The target is flagellar assembly factor FliW from Myxococcia, possibly a single domain of it.

Target sequence: MGERIRFESRRVGPIEVEASDVLTFEPLPGFPDRTKFVVVEHAEGSEMAWLVSLDDPDLAFVVTTPWTFFPNYDPPIEREHLASLGIEKKNEVEILTIVTLSGKSIFLNLAAPLLINATTRHGVQVISDDPRFTTRAAIPELRSTSQKTETSEERPVPPAP

Starting nanobody, numbered sequentially along the chain: QVQLVESGGGLVQAGGSLRLSCAASGADSRLFSVTWFRQAPGKEREFVAAVIVEDGDTTYLPSVKGRFTISRDNAKNTVYLQMSSLKPEDTAVYYCGGIWIGRADPEAISFYWGQGTQVTVSS

Structure prediction before any mutation:
Amino acid sequence: MGERIRFESRRVGPIEVEASDVLTFEPLPGFPDRTKFVVVEHAEGSEMAWLVSLDDPDLAFVVTTPWTFFPNYDPPIEREHLASLGIEKKNEVEILTIVTLSGKSIFLNLAAPLLINATTRHGVQVISDDPRFTTRAAIPELRSTSQKTETSEERPVPPAP
Amino acid sequence: QVQLVESGGGLVQAGGSLRLSCAASGADSRLFSVTWFRQAPGKEREFVAAVIVEDGDTTYLPSVKGRFTISRDNAKNTVYLQMSSLKPEDTAVYYCGGIWIGRADPEAISFYWGQGTQVTVSS
């Protein structure tokens, strides 16, 4: 029942989690052989969390629920993505997006959300070519008239997940 | 622990002015940016203005540009939103949100909201 896993992450320090909290992802683009992850709270009260690799002590991503910053976000999820996770209804999936800092801006990857079946603990990263979504949706500067939360004309090369 | 406290809201007649304050405190991280949002009843939360703390770069919602000014006082760790020429459509709860980054790991990004302060602009 309560088996504990201890891991030394160089990104977040030592962690200890329940074995039942471990997520198994389909391999992320650019990260073969790294399939085991856990979500760790960044700090009490923060809207951000860490997605920490249990296979690579140097690998972790900052993640958040995208609606915190983009309330109208309609993620590029297809029925086949839901089926691959064993999900029948959209409201059964948990969605996280990767957050990155580049220069003076913070970006969310809205084109490649992480989808998680919270029951089976399986996950997948969706990669979308839909021009309505950008891999670099900027937090504060998004409020310029040329960079909307719903659609972006820019399609930069995605940062490594 | 991080804390954001808004103040300065209230009732004001159209054409009037208010100054909102967002006081930030925290021990372990560097405040990267402060953003003001607002949410009117029955509407979605909307971006208003942001400032990058270190260099003072600012961004504004087009409908408030020229009427609102965001500024900061690094000595007090406080960000202000000076609102002028207020209109009834500016009526909302105003929230400040802050992005912090880690001192040792600049990719260690966190975000927090304040409690909000009510602004009401009467006709």

All effects described here are computed from the binding interface of predicted structures, and none is measured.

## S33N and A108P

What happens when the binder takes S33N in CDR1 and A108P in CDR3? Predicted binding is greatly reduced. In the starting design, our first baseline, S33 only grazes target P140 and A108 rests against target W50. The mutant has no reliable pose. Proline may strain CDR3, but either mutation could be responsible.

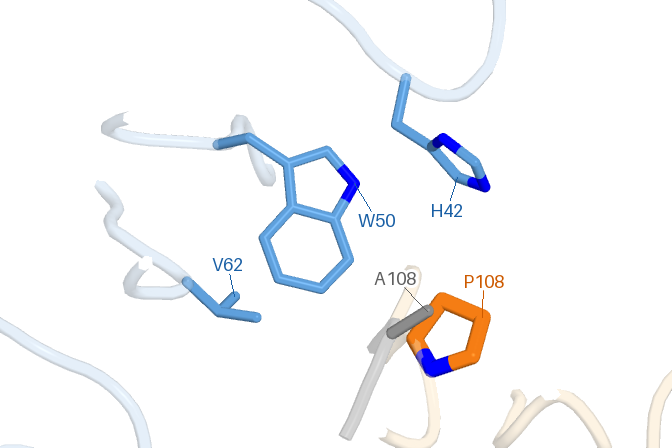
A108P near target H42, W50 and V62, with the old side chain gray, the new one orange and target residues blue. These views use one predicted model apiece and draw its polar contacts as dashes; the text counts only contacts that most of the models share.

## D55N and I99L

How does the binder fare with D55N in CDR2 and I99L in CDR3? The predicted effect is positive, and both mutations enter the baseline. N55 gives up a salt bridge to target K104, while L99 keeps contact with target I139 but loses I106. Target P140 now meets binder S33 and I52 and leaves F47. That repacking may outweigh the losses.

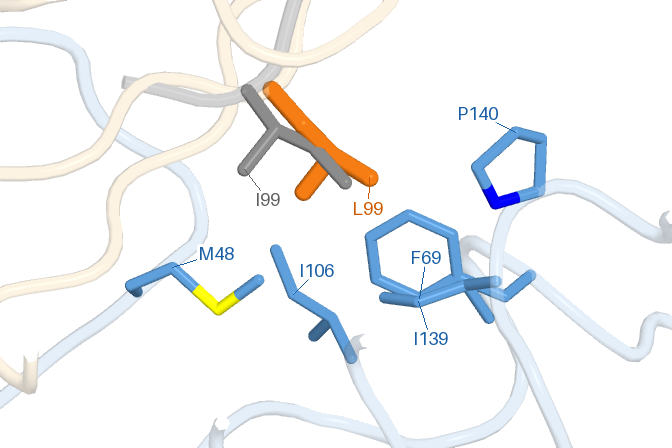
I99L beside target F69, I106 and I139.

## T59R and A108P

What about T59R in CDR2 together with A108P? This mutant is predicted to bind far worse. R59 lies against target L142, as threonine did, but P108 trades target W50 for H42. Despite some new packing, binder D105 and E107 both lose their salt bridges to target R11, suggesting that proline reshapes the loop.

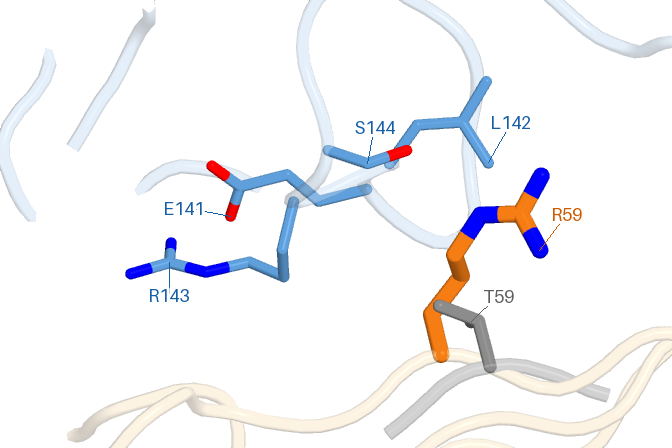
T59R near target E141, L142 and R143.

## L99I and E107D

What do two conservative CDR3 mutations, L99I and E107D, do? Predicted binding is reduced. Position 99 still touches target I139, and the shorter D107 still pairs with target R11, so the contacts leave the decline unexplained.

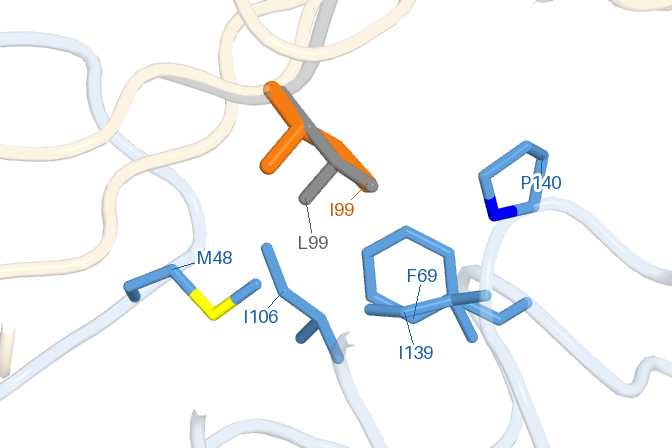
L99I among target M48, F69 and I139.

## D57Y and A108V

How do D57Y in CDR2 and A108V affect the complex? The predicted effect is negative. Y57 reaches target L142, where aspartate had no lasting partner, and V108 adds target H42 to its contact with W50. More contact need not mean a better fit: branched valine may crowd a spot suited to alanine, though tyrosine could also be at fault.

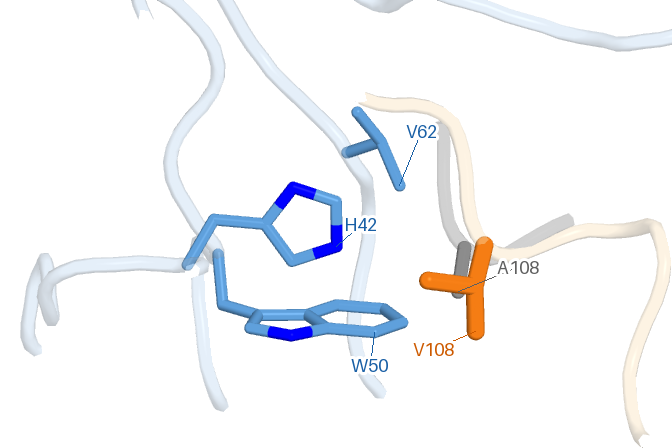
A108V beside target H42, W50 and V62.

## D57L, T59M, I101A and Y112I

What follows from D57L and T59M in CDR2, plus I101A and Y112I in CDR3? The binder is predicted to bind worse. L57 brushes target L142, and M59 extends from L142 to P140. However, A101 loses isoleucine's contact with target I106, and I112 keeps target S46 but loses G45. Binder R45 also drops a hydrogen bond to the backbone of target W67. These losses may outweigh the gains, which include a hydrogen bond from binder W113 to target E47.

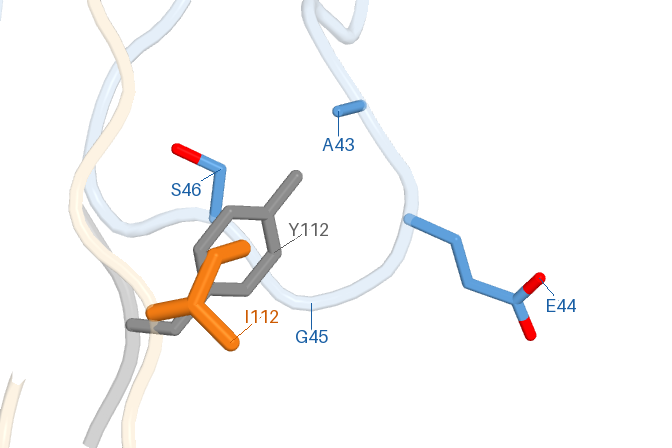
Y112I near target G45 and S46.

## S33W, L99W, E107T and A108M

Where do S33W, L99W, E107T and A108M leave the binder? The predicted effect is strongly negative, and no dependable pose emerges. Three side chains grow where the baseline already meets target P140, I139 and W50, so crowding is plausible. Threonine also removes the charge that paired E107 with target R11.

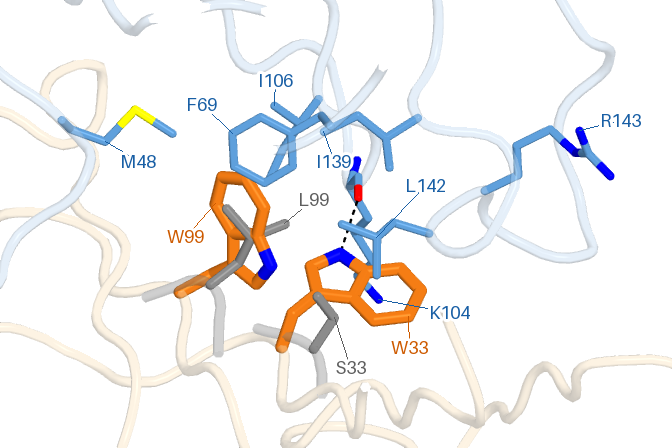
L99W and S33W near target F69, I106, I139 and L142.

## I109L and F111G

What if CDR3 carries I109L and F111G? Predicted binding falls sharply, and the binder's placement becomes uncertain. In the baseline, I109 nestles against target V99, T100, L101 and I106. F111 covers target E47, M48, T68 and F69 while hydrogen bonding to the backbone at S46 and E47. Glycine removes the ring and loosens the chain, a likely cause, although leucine's different shape may matter too.

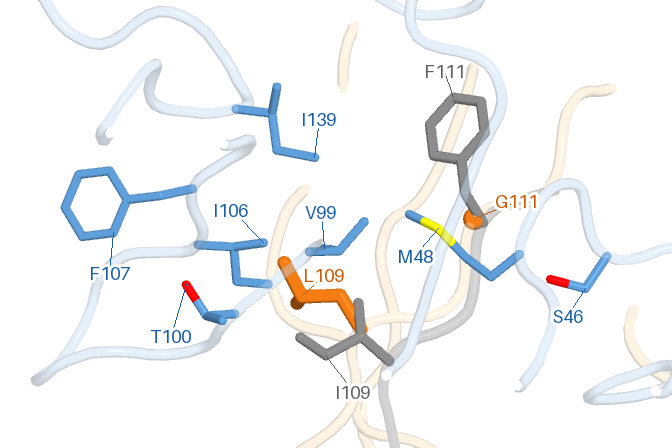
I109L and F111G laid onto the baseline pose, near target M48, V99, T100 and I106.

## F32I, T59L, E107Y and F111G

How does F111G fare alongside F32I in CDR1, T59L and E107Y? The mutant is predicted to bind much worse, with no trustworthy pose. Besides the F111 ring, it gives up the F32 ring that lay against target K104 and I106, the threonine beside target L142, and an acid facing target R11. The blame cannot be divided.

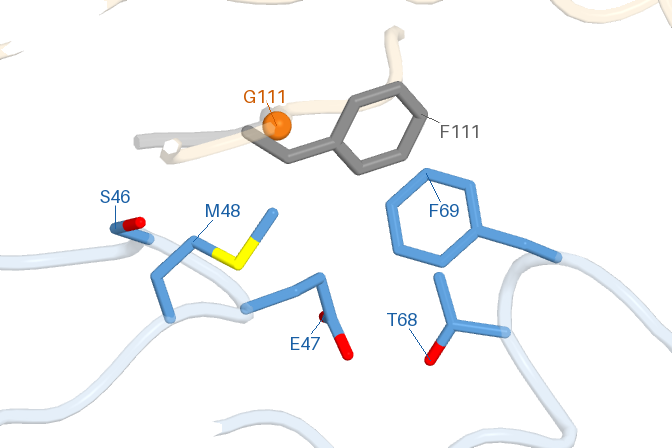
F111G laid onto the baseline pose, near target E47, M48, T68 and F69.

## D57L and L99N

What is the effect of pairing D57L with L99N? Predicted binding is greatly reduced, and the model cannot place the binder with confidence. D57 had no stable contact to lose, whereas L99 touched target I139. Asparagine's polar amide probably suits that hydrophobic surface poorly.

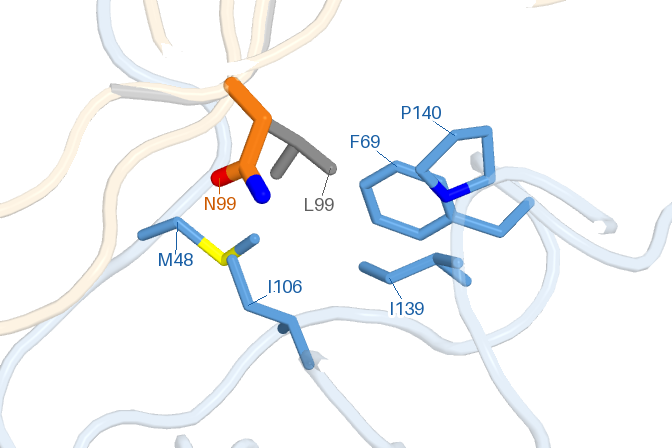
L99N laid onto the baseline pose, near target F69, I106 and I139.

## E54W and S110N

What comes of E54W in CDR2 and S110N in CDR3? Predicted binding is essentially unchanged, so the baseline stays. W54 leans on target K104, which glutamate hardly reached. Where S110 simply touched target H42, N110 hydrogen bonds to both H42 and S46. Such bonds may do little more than replace bonds to water.

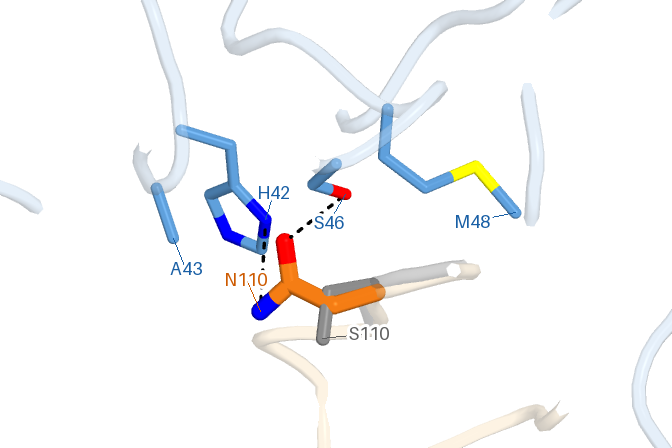
S110N beside target H42 and S46.

## T59Y, E107D, I109R and F111Y

How does the binder respond to T59Y, E107D, I109R and F111Y? The predicted effect is strongly negative, with no convincing pose. Arginine brings a charge to the position that faced target V99, L101 and I106, which is probably costly. Y111 also adds a hydroxyl near target M48 and F69, and none of the four mutations is tested alone.

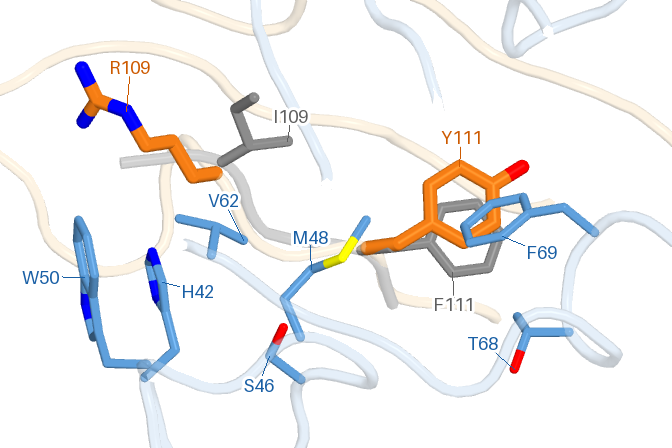
F111Y and I109R laid onto the baseline pose, near target M48, W50, T68 and F69.

## F32Y and Y112H

What do the aromatic swaps F32Y and Y112H bring? Predicted binding is improved, and both join the baseline. Y32 keeps a ring on target I106 and adds a hydrogen bond to the backbone of target K104. H112 lies along target G45 and S46, as tyrosine did. Binder L99 also gains target F69, and I109 gains target M48. The new bond and closer packing may both contribute.

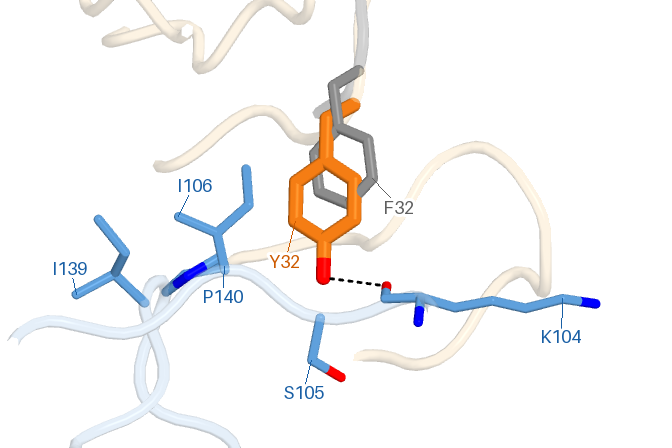
F32Y beside target K104, S105 and I106.

## Y32H and L99Y

What changes with Y32H and L99Y? The binder is predicted to bind far worse. H32 preserves tyrosine's contacts, and Y99 adds target P140 to leucine's F69, I106 and I139. Yet binder F111 loses target T68 and H112 loses target G45, hinting that the larger ring at 99 displaces its neighbors.

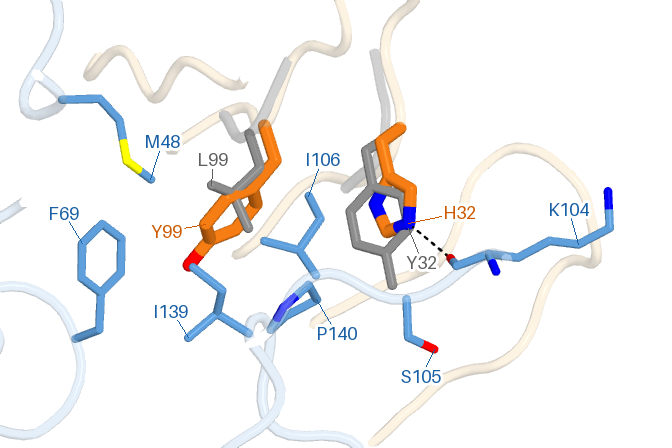
L99Y and Y32H near target F69, K104, I106 and I139.

## N55D, T58S, L99I and R103I

What results from N55D and T58S in CDR2, with L99I and R103I in CDR3? The predicted effect is positive, and all four are kept. D55 and I103, like their predecessors, make no lasting contact, and S58 just skims target L142. I99 retains target I139 but loses F69 and I106. Binder W113 gains a hydrogen bond to target E47, while E54 loses a salt bridge to target K104. These contacts do not clearly explain the improvement. L99I also appeared in a poorer mutant with E107D, so its own effect is unresolved.

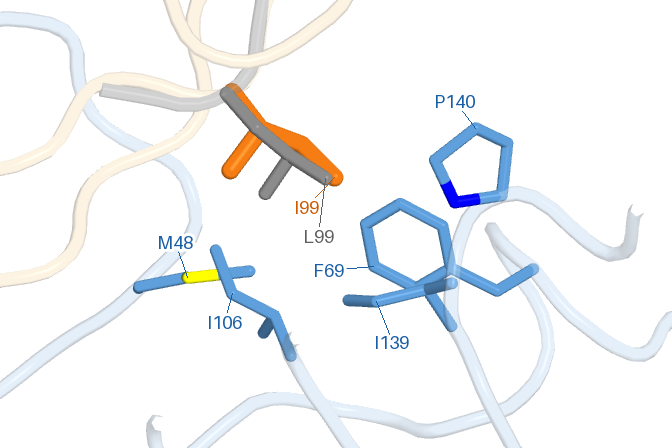
L99I near target F69, I106 and I139.

## What the predictions favor

This last baseline is the best design, with a confidently modelled interface and much better predicted binding than the start. Positions 55 and 99 have reverted, leaving F32Y, T58S, R103I and Y112H.

Final sequence: QVQLVESGGGLVQAGGSLRLSCAASGADSRLYSVTWFRQAPGKEREFVAAVIVEDGDSTYLPSVKGRFTISRDNAKNTVYLQMSSLKPEDTAVYYCGGIWIGIADPEAISFHWGQGTQVTVSS

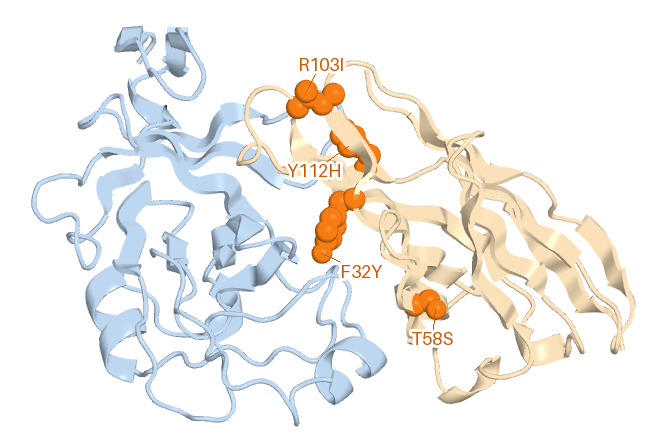
The final complex, with the target pale blue, the binder pale orange and side chains that differ from the start as orange spheres.

Because the mutations always come in groups, preferences at single positions are inferences. The predictions favor a hydrophobic CDR3 core: I109 against target V99, T100, L101 and I106, F111 against M48, T68 and F69, and I101 against L101 and I106. Position 99 suits isoleucine or leucine beside target I139, and position 108 suits a small alanine beside target W50.

Around that core, they favor acidic D105 and E107 facing target R11, and hydrogen bonds from binder I109, F111 and W113 to target H42, S46 and E47. Tyrosine at 32 can both cover target I106 and bond to the K104 backbone. Histidine at 112 fits along target G45 and S46, while binder S33, A50, I52 and T59 cover target P140 and L142.

The predictions argue against aromatic or polar residues at 99, proline or added bulk at 108, a charge at 109, and stripping back the side chains at 101 or 111. Extra contacts alone do not reliably improve predicted binding.